The target is acylphosphatase, a small enzyme that hydrolyzes acyl phosphates. The site takes in its N-terminal tail, one face of a helix and neighboring strands, and the binder is a nanobody.

Target sequence: MAVPSVKDSMVRARIVVRGVVQGVFFRASMREEARRLGLSGWVRNLPDGESVEAVVEGEGEAVERLICWALRGPPAARVKELRVELKPYRGEFRGFEIRY

Starting nanobody: QVQLVESGGGSVQAGGSLRLSCAASGTTDIILAVGWFRQAPGKEREGVAALLSGGGWTYYADSVKGRFTVSLDNAKNTVYLQMNSLKPEDTALYYCAASKTLTVGRLLPDEMDYWGQGTQVTVSA

All structures and binding outcomes here are computed predictions, and none has been measured. Numbering runs sequentially along each chain, with no antibody scheme applied.

At the start, the binder's CDR3 pairs backbone to backbone with the target strand running from Glu81 to Leu86. CDR2 meets the helix at target Glu64, and CDR1 lies against the tail and strands. Each mutant is built on and compared with the template, meaning the best design so far.

## Leu32 to Tyr

The binder's Leu32, in CDR1, packs against target Val84 and Leu86. The Tyr32 mutant's predicted binding falls far below the template's. No reliable pose emerges, so its contacts can't be read, but a rigid ring with a polar tip may be a poor fit where leucine sat between aliphatic side chains.

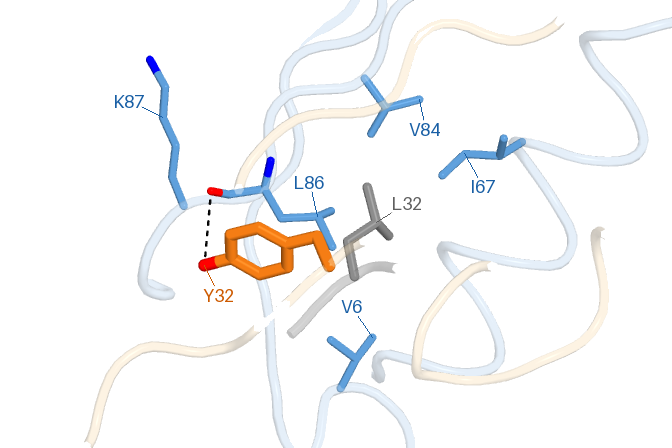
Leu32 to Tyr near target Val6, Ile67, Val84 and Leu86, with the old side chain gray, the new one orange and target residues blue. In every panel, a dashed line is a polar contact in that particular model; the text counts only contacts that most of the models share.

## Gly26 to Leu

Gly26, in CDR1, only grazes target Met1, Ala2 and Val3. Should the binder carry leucine here, its affinity is expected to hold steady. Leu26 finds no lasting partner, while contacts elsewhere shuffle in both directions. A greasy side chain seems to earn nothing without a surface to settle on. The template stays.

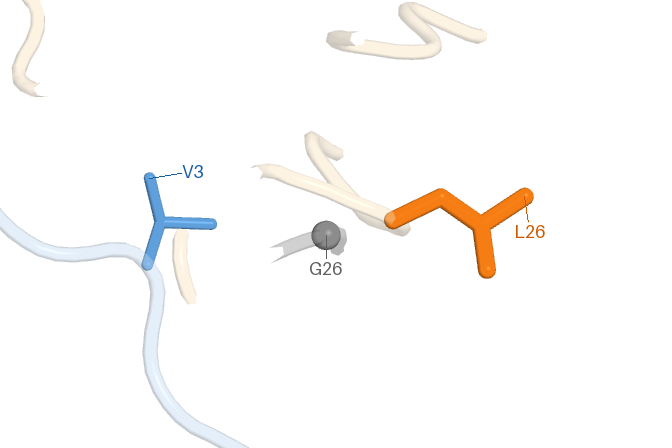
Gly26 to Leu, with target Val3.

## Ile31 to Met and Gly56 to Ser

Ile31, in CDR1, brushes target Pro4, Val6 and Leu86, and Gly56, in CDR2, brushes target Glu64 and Cys68. When both changes are modeled, the complex is stabilized, and this mutant becomes the template.

Met31 makes a backbone hydrogen bond with target Pro4, and Ser56 bonds to target Glu64 through both backbone and side chain. Elsewhere, binder Ser53 gains packing on target Ser5 and binder Arg106 a salt bridge with target Glu81, while binder Ile30 and Thr103 each give up a contact. A hydroxyl suits a carboxylate, and unbranched methionine may let CDR1 settle against the tail, but neither change can be credited alone.

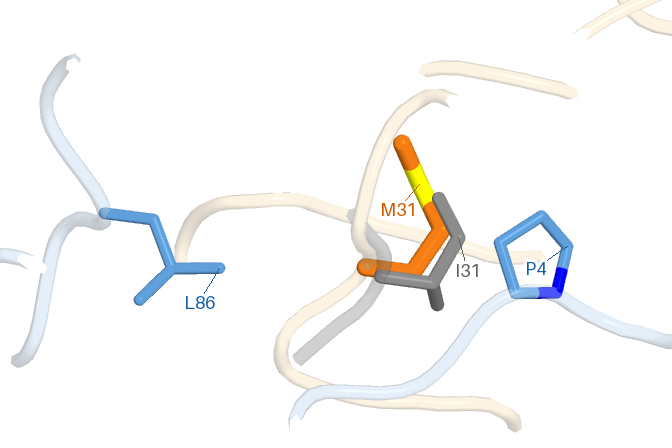
Ile31 to Met, with target Pro4 and Leu86.

## Asp29 to Phe

Asp29, in CDR1, makes only glancing contact with target Pro4. The predicted binding verdict for phenylalanine here: worsened. The ring gets no better hold on Pro4, and the binder loses Met31's bond to Pro4, Ser53's packing on target Ser5 and Glu111's salt bridge with target Arg83. Those scattered losses suggest a disturbed loop or a shifted pose.

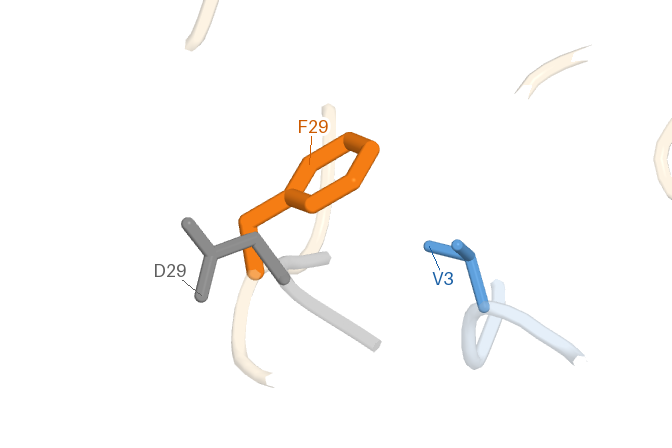
Asp29 to Phe, with target Val3.

## Leu52 to Lys

Leu52, in CDR2, rests against target Glu64. The Lys52 mutant is predicted to bind far worse. The model can't place it with confidence, so there is no evidence for the salt bridge you might expect. Possibly this position needs compact hydrophobic packing, and stripping water from a lysine costs more than the nearby acid repays.

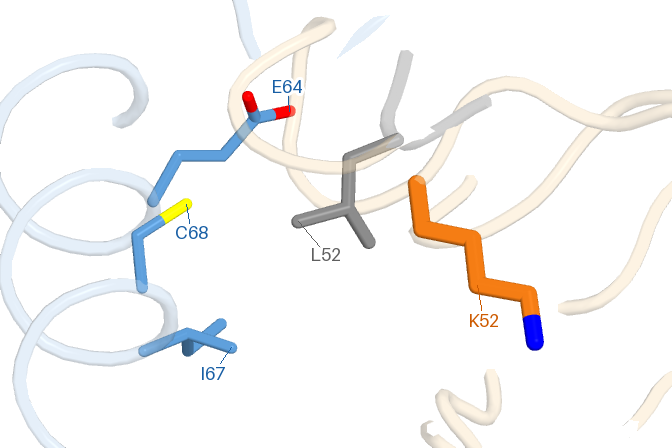
Leu52 to Lys, laid onto the template's pose, with target Glu64, Ile67 and Cys68.

## Met31 to Trp

Met31 holds target Pro4 by a backbone hydrogen bond. The thing to know about tryptophan here is that it weakens the modeled interaction. Trp31 packs on target Val3, but the bond to Pro4 is gone. The bulky ring probably shifts the tail relative to CDR1, and the new packing doesn't make up for it.

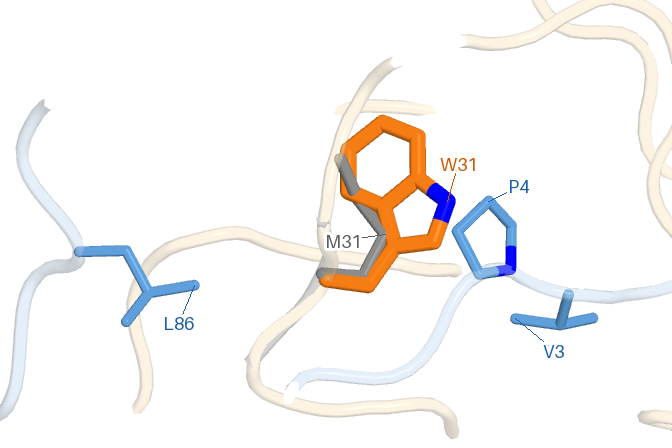
Met31 to Trp, with target Val3, Pro4 and Leu86.

## Thr103 to Asp

Thr103, in CDR3, lies against target Glu81. The Asp103 mutant's predicted binding underperforms the template's. Aspartate forms a salt bridge with target Arg83, but also sits close to the like charge of Glu81, and binder Thr101 loses its packing on Arg83. Repulsion plausibly outweighs the bridge, and aspartate is also a poorer strand former than threonine.

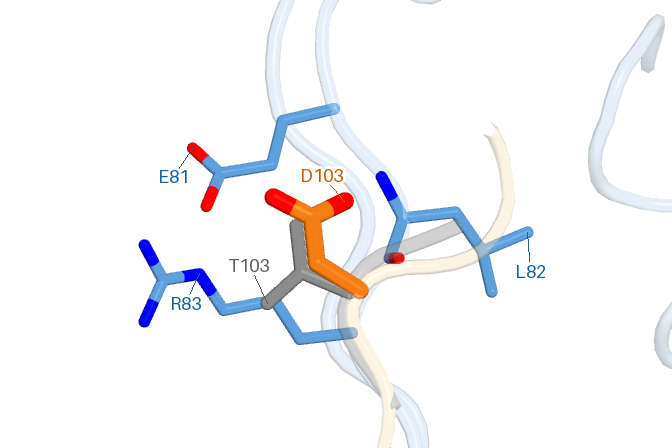
Thr103 to Asp, with target Glu81, Leu82 and Arg83.

## Leu102 to Val

Leu102, in CDR3, pairs its backbone with that of target Val84. With valine in its place, expect affinity to hold steady. The hydrogen bond survives, and binder Ala24 picks up packing on target Ala2. A main-chain contact likely asks little of the side chain, so the template is unchanged.

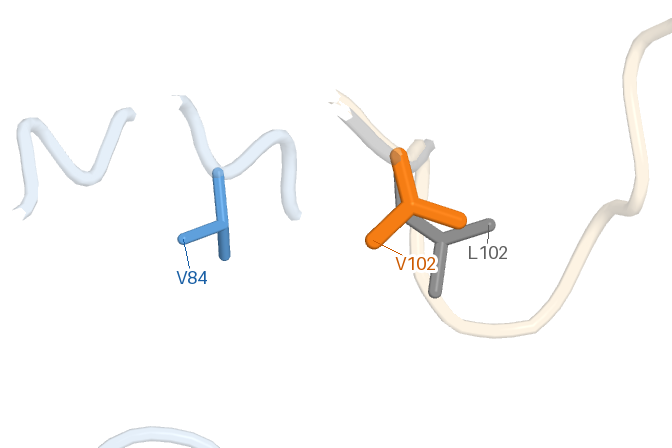
Leu102 to Val, with target Val84.

## Glu111 to Asn

Glu111, in CDR3, forms a salt bridge with target Arg83. When asparagine is modeled there, the complex is destabilized. Asn111 has no steady partner, and binder Thr101 also comes off Arg83. The acid probably supplies attraction and helps position the arginine, which a shorter, neutral amide can't match.

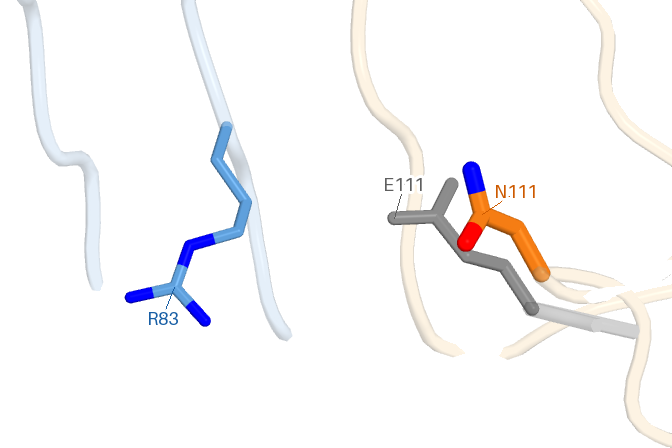
Glu111 to Asn, with target Arg83.

## Thr27 to Lys and Leu102 to Phe

Thr27, in CDR1, skims target Pro4, while Leu102 makes its backbone bond to target Val84. The computed verdict on binding for the pair: steady. Lys27 has no consistent contact, Phe102 keeps the bond, and binder Thr28 now packs on Pro4. Offsetting effects can't be excluded, but this agrees with the valine mutant in suggesting that position 102 tolerates different hydrophobic shapes. Neither change is kept.

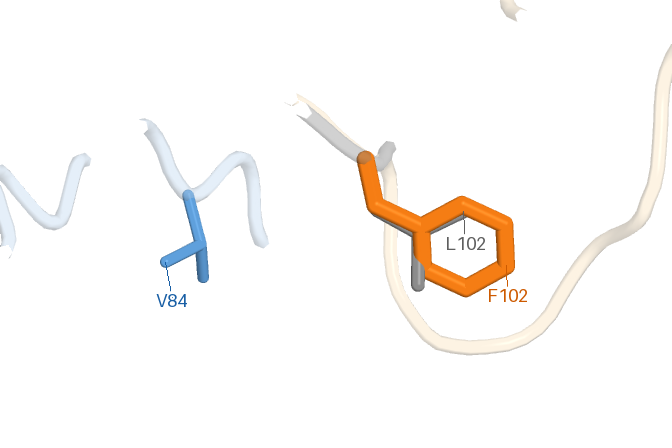
Leu102 to Phe, with target Val84.

## Met31 to Tyr

This change returns to Met31 and its backbone bond with target Pro4. The Tyr31 mutant probably binds worse, according to the model. Tyrosine only brushes target Pro4, Val6 and Leu86, the bond is lost, and binder Ser53 stops packing on target Ser5. Both aromatics tried here lose the same bond, which suggests that a slim, flexible side chain fits better.

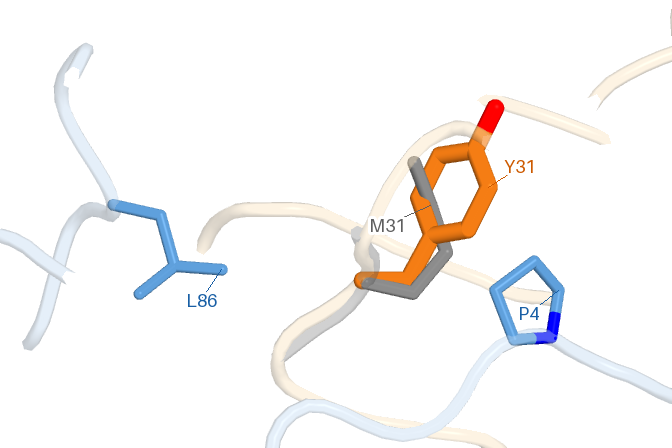
Met31 to Tyr, with target Pro4 and Leu86.

## Lys100 to Arg

Lys100, in CDR3, is hydrogen bonded to target Leu86, backbone to backbone. Arginine here is predicted to leave the interaction alone. The bond remains and nothing else shifts, as you'd expect when one long cation replaces another at a main-chain contact. The template keeps lysine.

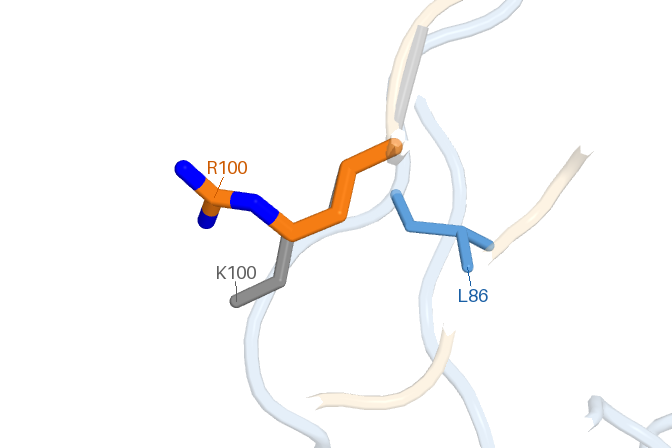
Lys100 to Arg, with target Leu86.

## Val104 to Ile

Val104, in CDR3, packs on target Leu71 and Leu82 and bonds to the Leu82 backbone. The Ile104 mutant outperforms the template in predicted binding and replaces it. Isoleucine keeps all those contacts and also reaches target Ile67. Its extra carbon likely fills more of the hydrophobic pocket between helix and strand without upsetting the backbone pairing.

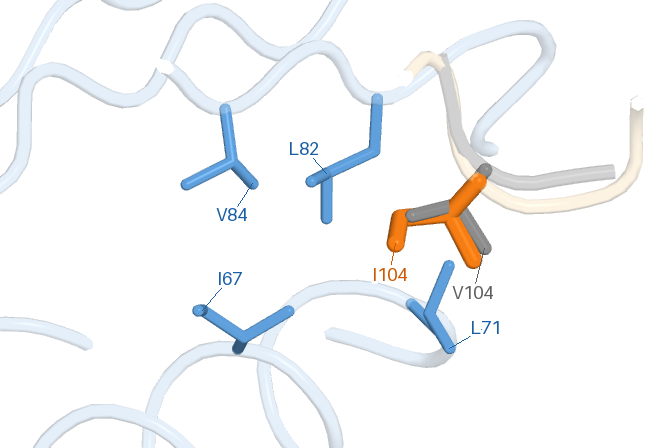
Val104 to Ile, with target Ile67, Leu71, Leu82 and Val84.

## Ser53 to His and Lys100 to His

Ser53, in CDR2, packs on target Ser5, bonds to the backbone of target Val6, and uses its own backbone to bond target Glu64. Lys100 pairs with target Leu86. Should the binder carry both histidines, its affinity is expected to fall.

His100 keeps its bond, but His53 retains only the packing on Ser5. Binder Ala24, Ile30 and Met31 also lose contacts with the tail. A ring crowding the space between tail and helix is a reasonable suspect, though the two changes aren't tested separately.

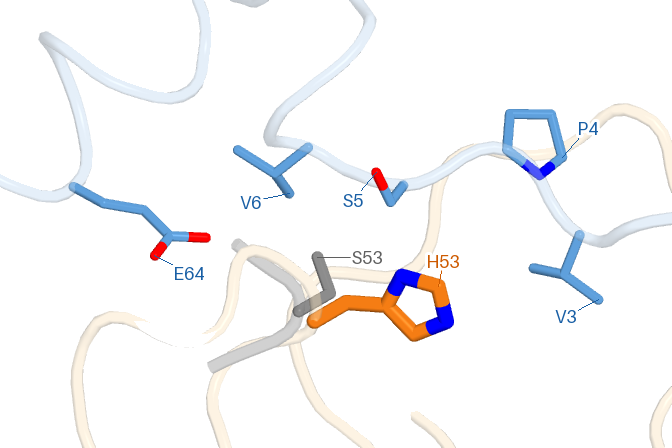
Ser53 to His, with target Val3, Pro4, Ser5, Val6 and Glu64.

## Pro109 to Ser

Pro109, in CDR3, has no regular contact with the target. When serine is modeled there, the complex is essentially unaffected. Ser109 finds no partner either, and the loop apparently holds its binding shape without proline's rigidity. The template stands.

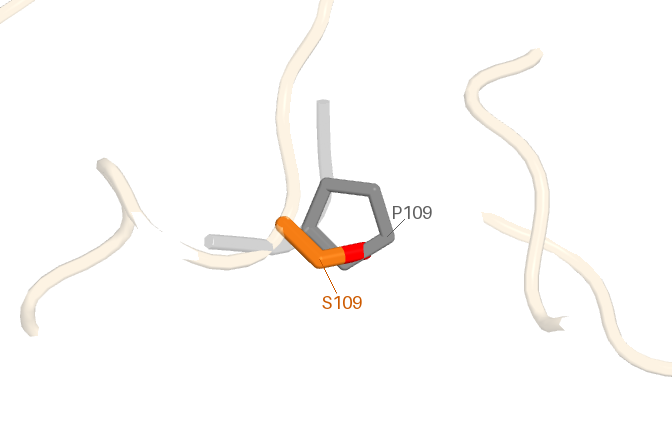
Pro109 to Ser, with no target residue close enough to draw.

## Thr103 to Val

Thr103 still leans on target Glu81. The predicted binding verdict for valine: steady, so threonine stays. Val103 packs on both Glu81 and Arg83 of the target, while binder Ala24, Trp57 and Thr101 each lose a contact. Taken with the aspartate mutant, this suggests that a neutral, beta-branched side chain suits the position and the hydroxyl is optional.

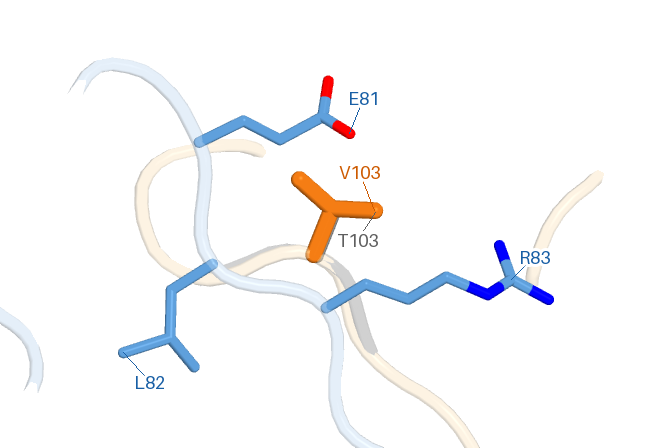
Thr103 to Val, with target Glu81, Leu82 and Arg83.

## Gly55 to Arg and Ile104 to Gly

Gly55, in CDR2, makes a backbone hydrogen bond to target Glu64, and Ile104 sits among target Ile67, Leu71 and Leu82. The double mutant is predicted to bind far worse.

Arg55 loses the Glu64 bond and lands near the like charge of target Lys7. Gly104 keeps its backbone bond to Leu82 but none of the packing. Several tail contacts go too, with a lone gain between binder Thr101 and target Glu85. Charge repulsion and an emptied pocket could both contribute, and their shares can't be separated.

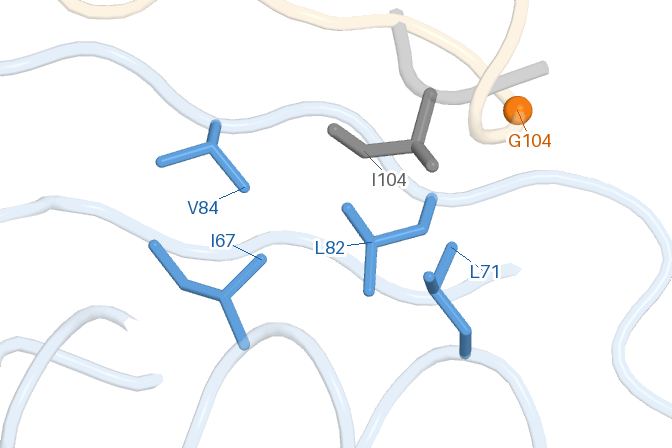
Ile104 to Gly, with target Ile67, Leu71, Leu82 and Val84.

## Ile104 to Met

Ile104 packs on target Ile67, Leu71 and Leu82 and pairs with the Leu82 backbone. Methionine here strengthens the modeled interaction, and this mutant becomes the template. Met104 has the same partners, and binder Ile30 loses its packing on target Ser5, so the contacts don't explain the gain. Perhaps the longer, more flexible chain fits the pocket more snugly.

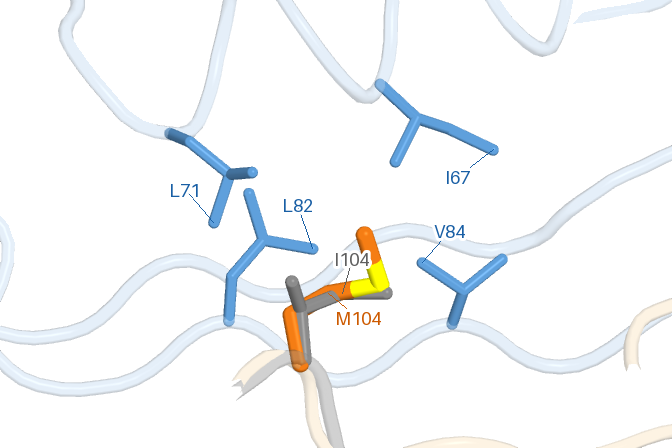
Ile104 to Met, with target Ile67, Leu71, Leu82 and Val84.

## What this target wants

The best design carries Ile31 to Met, Gly56 to Ser and Val104 to Met. It is predicted to bind far better than the starting nanobody, with a confidently modeled interface.

Final nanobody: QVQLVESGGGSVQAGGSLRLSCAASGTTDIMLAVGWFRQAPGKEREGVAALLSGGSWTYYADSVKGRFTVSLDNAKNTVYLQMNSLKPEDTALYYCAASKTLTMGRLLPDEMDYWGQGTQVTVSA

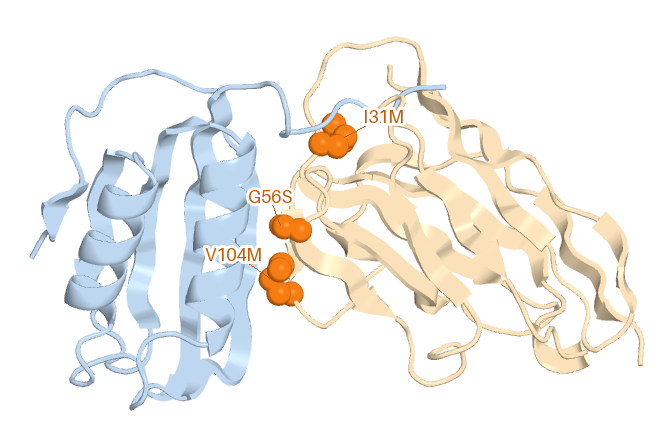
The whole final complex, with the target pale blue, the binder pale orange and side chains that differ from the start as orange spheres.

The predictions favor a CDR3 that pairs with the target strand, binder positions 100, 102 and 104 bonding to Leu86, Val84 and Leu82. The side chains at 100 and 102 have some latitude. Position 104 wants a hydrophobe that reaches target Ile67, Leu71 and Leu82, with methionine ahead of isoleucine and isoleucine ahead of valine. Keep 103 neutral, and keep the acid at 111, although its salt bridge isn't among the final model's main contacts.

In CDR2, the models favor leucine at 52 and small residues from 53 to 56, whose backbones and Ser56 hydroxyl bond to target Glu64, with binder Trp57 resting on target Cys68 and Leu71. In CDR1, they favor leucine at 32 against target Val84 and Leu86, and methionine over aromatics at 31.

The predictions argue against aromatic bulk at binder positions 29, 31 and 32, and against adding a charge just because an opposite one is nearby, as with Lys52 and Asp103. Changes at loosely engaged positions such as 26 and 109 bring no predicted gain.